The starting design was a nanobody of 118 residues, modelled against the DUF4286 domain-containing protein of a Flammeovirgaceae bacterium. It lay across one target helix and the adjoining loop and strand.

Target sequence: MFVYNITFNVEPPIESEWLKWMKNEHILDILGTQHFTEYRILRLINEHPDASGTTYAVQFTATNIVHVQQYLSNQGTILQNELRAKFGEKVLSFTTLLEEI

Starting nanobody: QVQLQESGGGLVQAGGSLRLSCAASGYTLSKALVGWYRQAPGKEREFVAAINSLGGTTYADSVKGRFTISRDNAKNTVYLQMNSLKPEDTAVYYCAARVFTPGPVRYWGQGTQVTVSS

The two are predicted to dock like this:
Amino acid sequence: MFVYNITFNVEPPIESEWLKWMKNEHILDILGTQHFTEYRILRLINEHPDASGTTYAVQFTATNIVHVQQYLSNQGTILQNELRAKFGEKVLSFTTLLEEI
Amino acid sequence: QVQLQESGGGLVQAGGSLRLSCAASGYTLSKALVGWYRQAPGKEREFVAAINSLGGTTYADSVKGRFTISRDNAKNTVYLQMNSLKPEDTAVYYCAARVFTPGPVRYWGQGTQVTVSS
Repeated sequence: MFVYNITFNVEPPIESEWLKWMKNEHILDILGTQHFTEYRILRLINEHPDASGTTYAVQFTATNIVHVQQYLSNQGTILQNELRAKFGEKVLSFTTLLEEI
Repeated sequence: QVQLQESGGGLVQAGGSLRLSCAASGYTLSKALVGWYRQAPGKEREFVAAINSLGGTTYADSVKGRFTISRDNAKNTVYLQMNSLKPEDTAVYYCAARVFTPGPVRYWGQGTQVTVSS
């Protein structure tokens, strides 16, 4: 099993809006690309004292690495651009690709 | 032209069960993420459950363990089995299909009323 993990840092004033949009729209769009079988959303609870926002991990499970590669080379760019268009620099993100051992 | 039609709504006592159906014409539902949403009076529409072409399912926390989404590809139909219904499940339930062309597009049904009395 492979995990496509996205770490988000979300500015407090838009956190509620971002979370609602993630759960009702964006995550469902990602699942709708037909590359992932489930997701998890986790909030970092031991933030560094100097953290400027709330950190979330949103994780998508794929049965093989080809699904992740196809997502990233096809609809992934479109969906990343939609996130950027909606929230701009108020939501920062980076991705990691993980394998379940 | 993609058309979605919900059925199976109605009035039910708390603790009871209903099964909603979403039948499609003009599109093969097994190629889409198909979901259920609900809207109670005075509230925004909220996500309930979805199933994708890989058979992956996801549920809102408020319905997890009580509701089950499933698909019958031969009938081009998606079902929502709703068990242990509560008055707070009272809403209009909408079926939606998500497809990519090449960006995401959603098609909505007309909705079916579910009323849970105490």

The structures were predictions, and every verdict on binding was drawn from them, with nothing measured. Numbering runs sequentially along each chain and follows no antibody scheme.

The binder's framework residues Y37 and F47 covered target L28, while R98 and R106 in CDR3 met the acidic face of the same helix. Binder F100 lay between this helix and a second one, and CDR2 held the target loop from Q34 to F36. Each round altered the best design so far, called the incumbent.

Round 1 combined K31S + L54G. In CDR1, K31 had hydrogen-bonded through its backbone to target Q34, and in CDR2, L54 had rested on target Q34 through T37. The calculation strongly disfavored the pair, and no reliable binding arrangement emerged. Glycine removes the side chain covering the loop, a plausible cause, although K31S may have contributed.

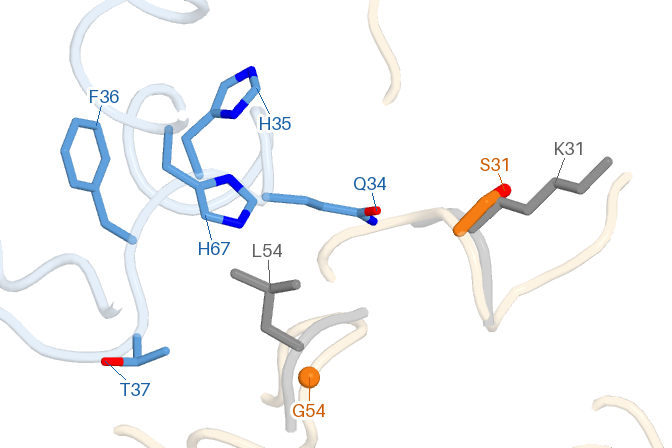
L54G and K31S are shown by target Q34 to T37 and H67, with old side chains gray, new ones orange and target residues blue. These views use one predicted model apiece and draw its polar contacts as dashes; the text follows the consensus of the predictions, so the two can differ.

Round 2 made R98Y + P104L in CDR3. R98 had formed salt bridges with target E25 and D29, and P104 had touched target D29, L79 and E82. A large predicted loss followed, with the binder's placement left uncertain. Tyrosine cannot supply arginine's positive charge, which probably mattered beside these carboxylates.

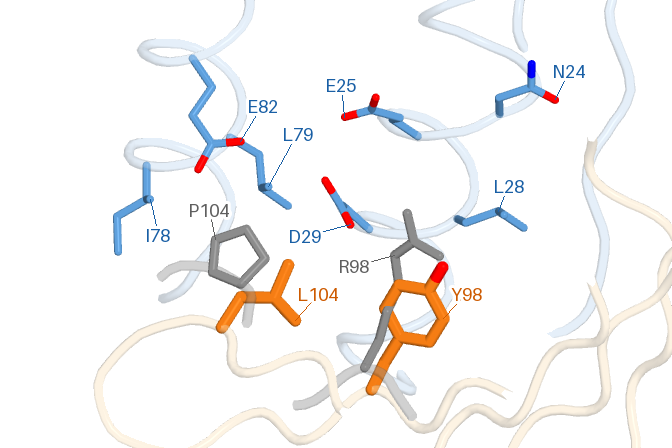
R98Y and P104L appear with target E25, L28, D29, L79 and E82.

In round 3, N52Q + L54F enlarged the CDR2 residues that had hydrogen-bonded to the backbone of target L31 and F36 and covered the loop, respectively. The variant was a far poorer predicted binder. Q52 kept those bonds, but F54 reached only target Q34 and T37, and binder K31 lost its bond to target Q34. The added bulk may have unseated CDR2.

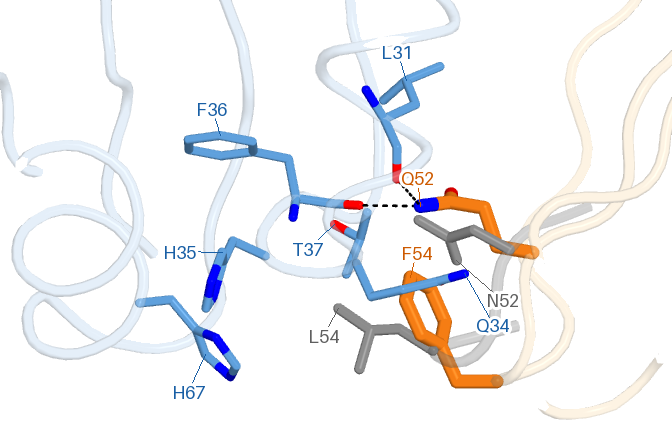
L54F and N52Q are drawn beside target L31 and Q34 to T37.

Round 4, L54Y + P104Y, put tyrosines in place of the leucine on the target loop and the proline near target D29 and L79. By the model, binding became much less likely. No dependable complex was obtained, so crowding by either ring remained only a possible explanation.

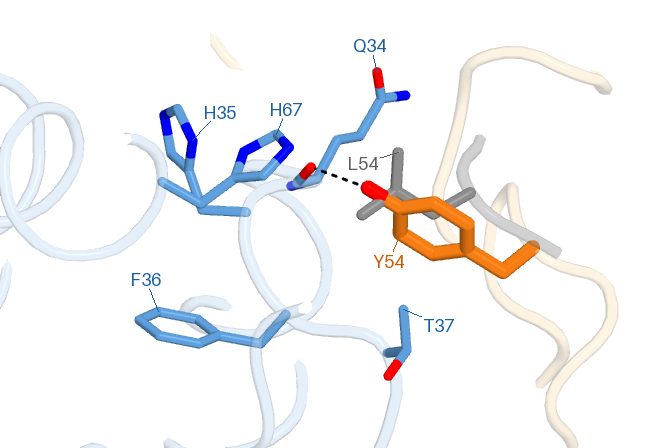
L54Y is shown against target Q34 to T37 and H67.

Round 5 introduced S53T + P102A. In CDR2, S53 had hydrogen-bonded to target Q34 through backbone and side chain, whereas P102 in CDR3 had only grazed target Q75 and I78. The pair was predicted to destabilize the complex severely. T53 still touched target Q34 but without hydrogen bonds, and binder F100 left target D29 and G32. Removing the rigid proline may have let CDR3 shift.

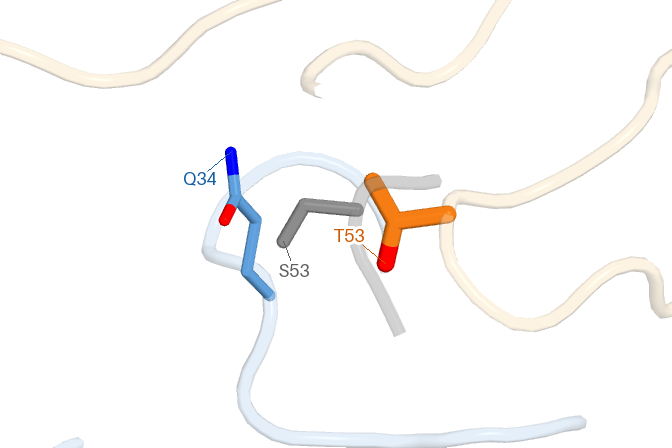
S53T appears next to target Q34.

Round 6 brought T58F + F100Y. T58, at the edge of CDR2, had touched target L31, and F100 had lain against target D29, G32, T33, Q75 and L79. This was a predicted gain, and the variant became the incumbent. F58 spread from target L31 onto the strand residues T37, E38 and Y39, while Y100 added a hydrogen bond to the backbone of target D29. Broader nonpolar cover and a ring with a hydrogen-bond donor could both have helped.

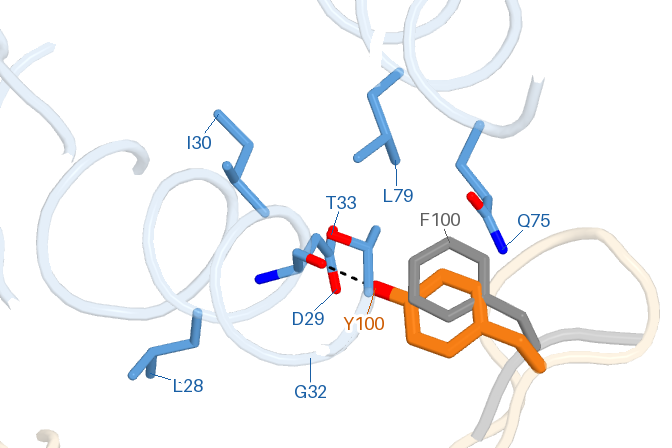
F100Y is drawn among target D29, G32, T33, Q75 and L79.

Round 7 tested L33K + Y100D. L33 in CDR1 had covered target L28, L31 and G32, and Y100 had bonded to target D29 and rested on G32, T33 and Q75. The variant was heavily disfavored by the calculation and had no convincing placement. Burying lysine against leucines, or setting aspartate beside target D29, would each be expected to be costly.

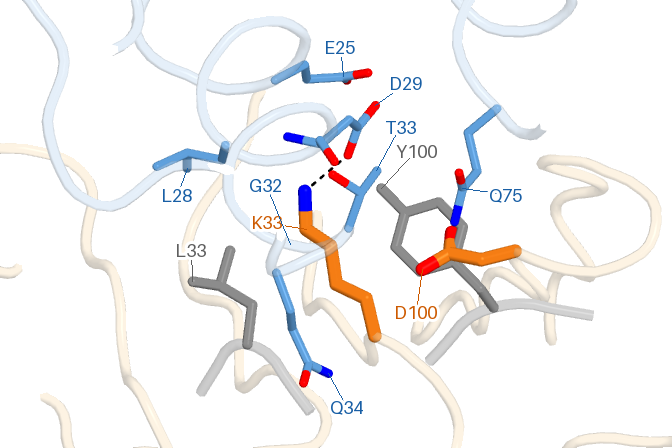
Y100D and L33K are shown with target L28, D29, G32, T33 and Q75.

In round 8, Y100L + G103Y replaced the same tyrosine and a CDR3 glycine that had just brushed target I78. The result was a poorer predicted binder. L100 touched target D29, G32, Q75 and L79 but could not make the hydrogen bond. Y103 settled on target I78, apparently without compensating.

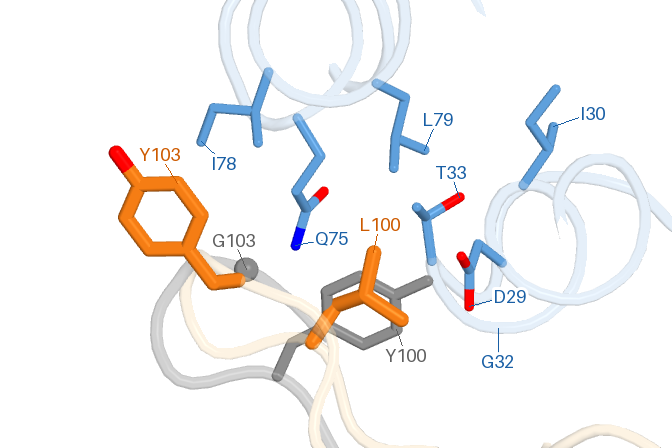
Y100L and G103Y appear near target D29, G32, Q75, I78 and L79.

Round 9 paired S53T + Y59D, altering the serine bonded to target Q34 and a neighbor of binder F58 that scarcely reached target Y39. Predicted binding was essentially unchanged, and the incumbent stayed. T53 kept the hydrogen bonds this time, and D59 remained peripheral. Threonine thus seemed tolerable, which cast suspicion on P102A in round 5, although the backgrounds differed.

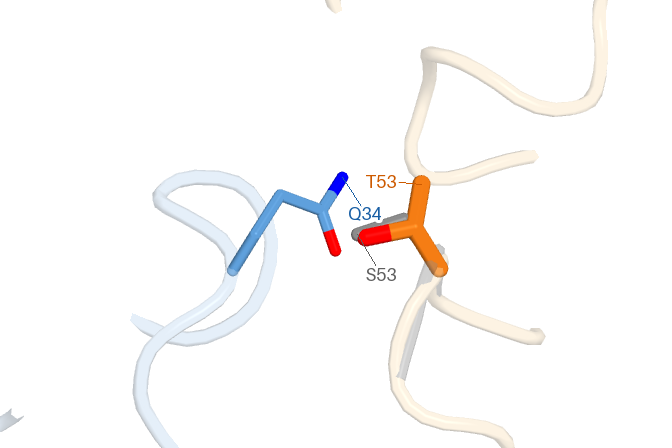
S53T is drawn beside target Q34.

Round 10 made F58L + R98H. F58 had spanned target L31 and T37 through Y39, and R98 had paired with target E25 and D29. The calculation disfavored the variant. L58 touched target L28, L31 and Y39 but left T37 and E38, and H98 formed no salt bridge. Histidine is shorter than arginine and mostly neutral, so lost charge pairing probably compounded the reduced strand cover.

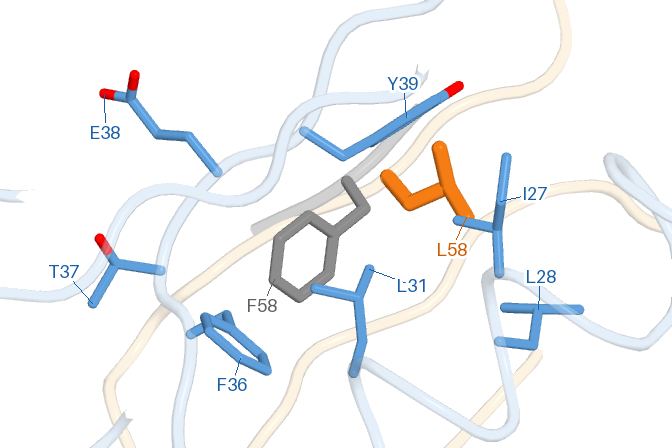
F58L is shown with target L28, L31 and T37 to Y39.

Round 11, S53P + Y100F, changed the residues hydrogen-bonded to target Q34 and to the backbone of target D29. The model judged this design less likely to bind. Both new side chains still touched the target, but the hydrogen bonds at both positions were gone. Proline lacks serine's hydroxyl and backbone NH, and phenylalanine lacks tyrosine's hydroxyl, suggesting that nonpolar contact alone was insufficient.

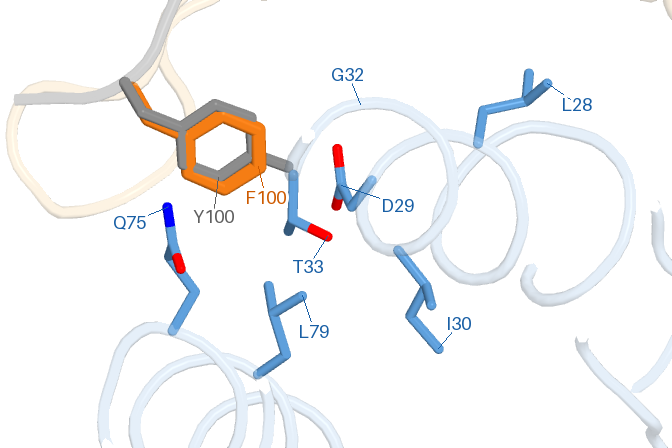
Y100F appears among target D29, G32, T33, Q75 and L79.

Round 12 introduced N52L + L54A. N52 had bonded to the backbone of target L31 and F36, and L54 had touched target Q34, H35, T37 and H67. The pair was predicted to destabilize the complex. L52 rested on target L31 and T37 without hydrogen bonds, and A54 hardly reached target Q34. CDR2 appeared to need both its polar anchor and its leucine cover, though their effects were not separated.

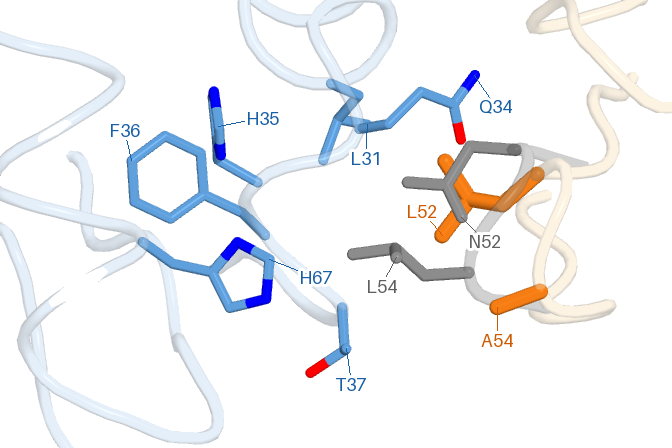
N52L and L54A are drawn by target L31, Q34 to T37 and H67.

In round 13, P104L + R106K altered the CDR3 proline on target D29 and L79 and the arginine that by then bridged to target E25 and D29. The calculation favored the variant, which became the incumbent. K106 preserved both salt bridges, while L104 touched only target D29, and binder N52 lost its bond to target L31. These contacts did not explain the gain. Leucine was evidently acceptable at 104, however, which pointed to R98Y as the likelier culprit in round 2.

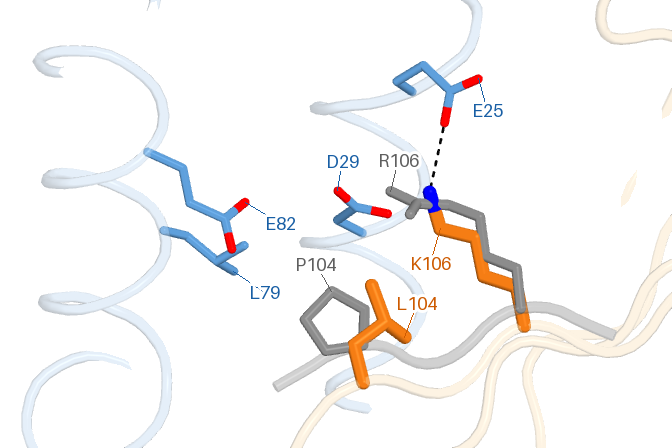
R106K and P104L are shown with target E25, D29, L79 and E82.

Round 14 combined K31G + L33T in CDR1, where K31 had bonded through its backbone to target Q34 and L33 had covered target L28, L31 and G32. The predicted loss was large. G31 gave up its bond, and T33 of the binder, despite new hydrogen bonds to target L31 and Q34, no longer reached target L28. The patch may have needed nonpolar cover more than polar partners, or glycine may have loosened CDR1.

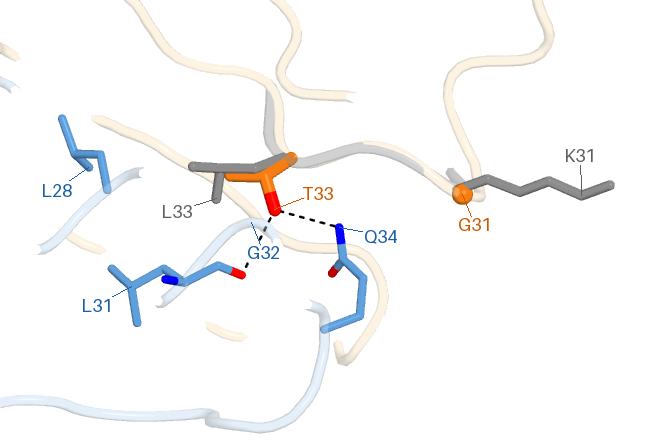
L33T and K31G appear beside target L28, L31, G32 and Q34.

Round 15 made N52H + Y100L, replacing the residues bonded to the backbone of target F36 and D29, respectively. This gave a much poorer predicted binder. H52 kept its bond, but binder K31 and S53 lost their backbone bonds to target Q34, and L100 touched only target T33 and Q75. As with glutamine, a larger residue at 52 may have disturbed its neighbors, adding to the loss of the tyrosine.

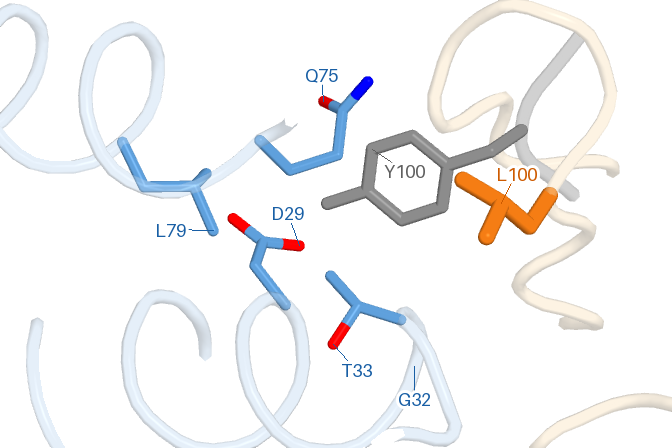
Y100L is drawn near target D29, G32, T33, Q75 and L79.

Round 16 tested L33H + P102L, exchanging the leucine over target L28, L31 and G32 and the proline that skimmed target Q75. The variant was far less likely to bind, by the model. H33 lost target L28, and L102 made no lasting contact. Histidine probably suited the nonpolar patch poorly, and a second setback involving P102 hinted that this proline shaped CDR3.

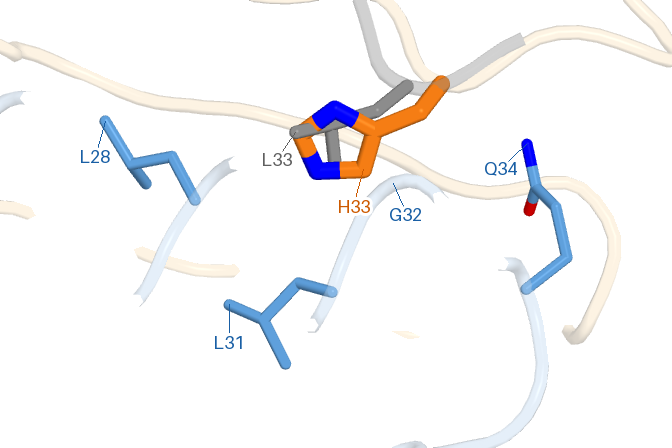
L33H is shown against target L28, L31, G32 and Q34.

In round 17, F58S + Y100F changed the ring spanning target L31 and the strand, and the ring bonded to target D29. The calculation strongly disfavored the pair. S58 touched only target Y39, and F100 kept much of the packing without the hydrogen bond. Both features gained in round 6 were thus removed, which probably accounted for the loss.

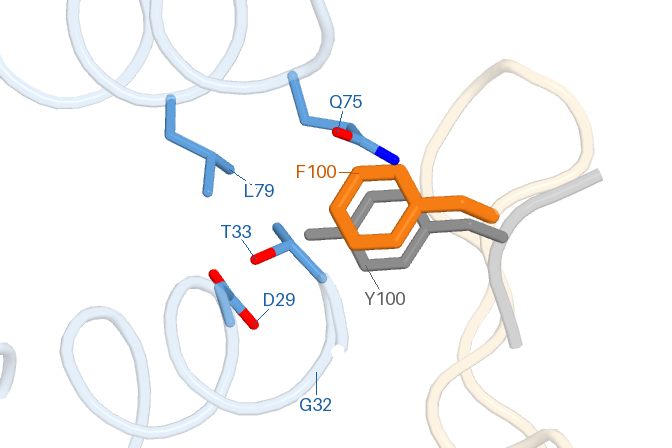
Y100F appears with target D29, G32, T33, Q75 and L79.

The best design overall came from round 13 and carried T58F + F100Y + P104L + R106K. It was a far better predicted binder than the start, with a confidently modelled interface.

Final nanobody: QVQLQESGGGLVQAGGSLRLSCAASGYTLSKALVGWYRQAPGKEREFVAAINSLGGTFYADSVKGRFTISRDNAKNTVYLQMNSLKPEDTAVYYCAARVYTPGLVKYWGQGTQVTVSS

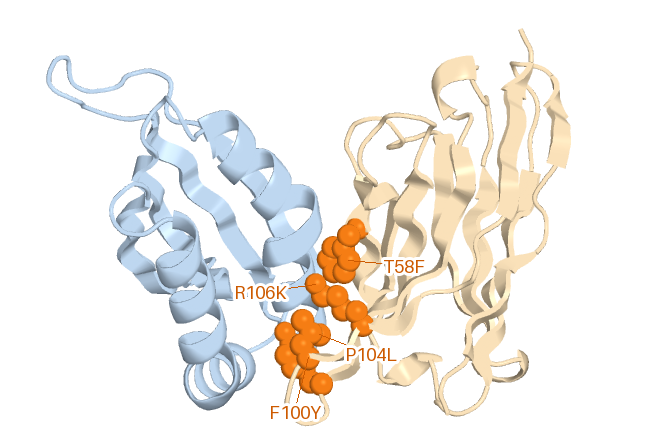
The whole final complex is shown with the target pale blue, the binder pale orange and the side chains that differ from the start as orange spheres.

Since replacements always came in pairs, preferences at single positions remained inferences. On the target helix, the predictions favored positive charge opposite E25 and D29, from arginine at binder position 98 and lysine or arginine at 106. They favored nonpolar cover of target L28, L31 and G32, supplied by binder L33 with help from Y37 and F47. A broad ring at 58 suited the target strand, and tyrosine at 100 combined packing with a hydrogen bond to the backbone of target D29.

At the target loop, the predictions favored a compact CDR2: asparagine at 52 for the backbone of target F36, serine or threonine at 53 for target Q34, and leucine at 54 over the loop itself. They weighed against polar or charged residues at binder position 33, larger or nonpolar ones at 52, tiny or aromatic ones at 54, and small ones at 58. They also argued against removing the charge at 98, the tyrosine at 100 or, more tentatively, the proline at 102.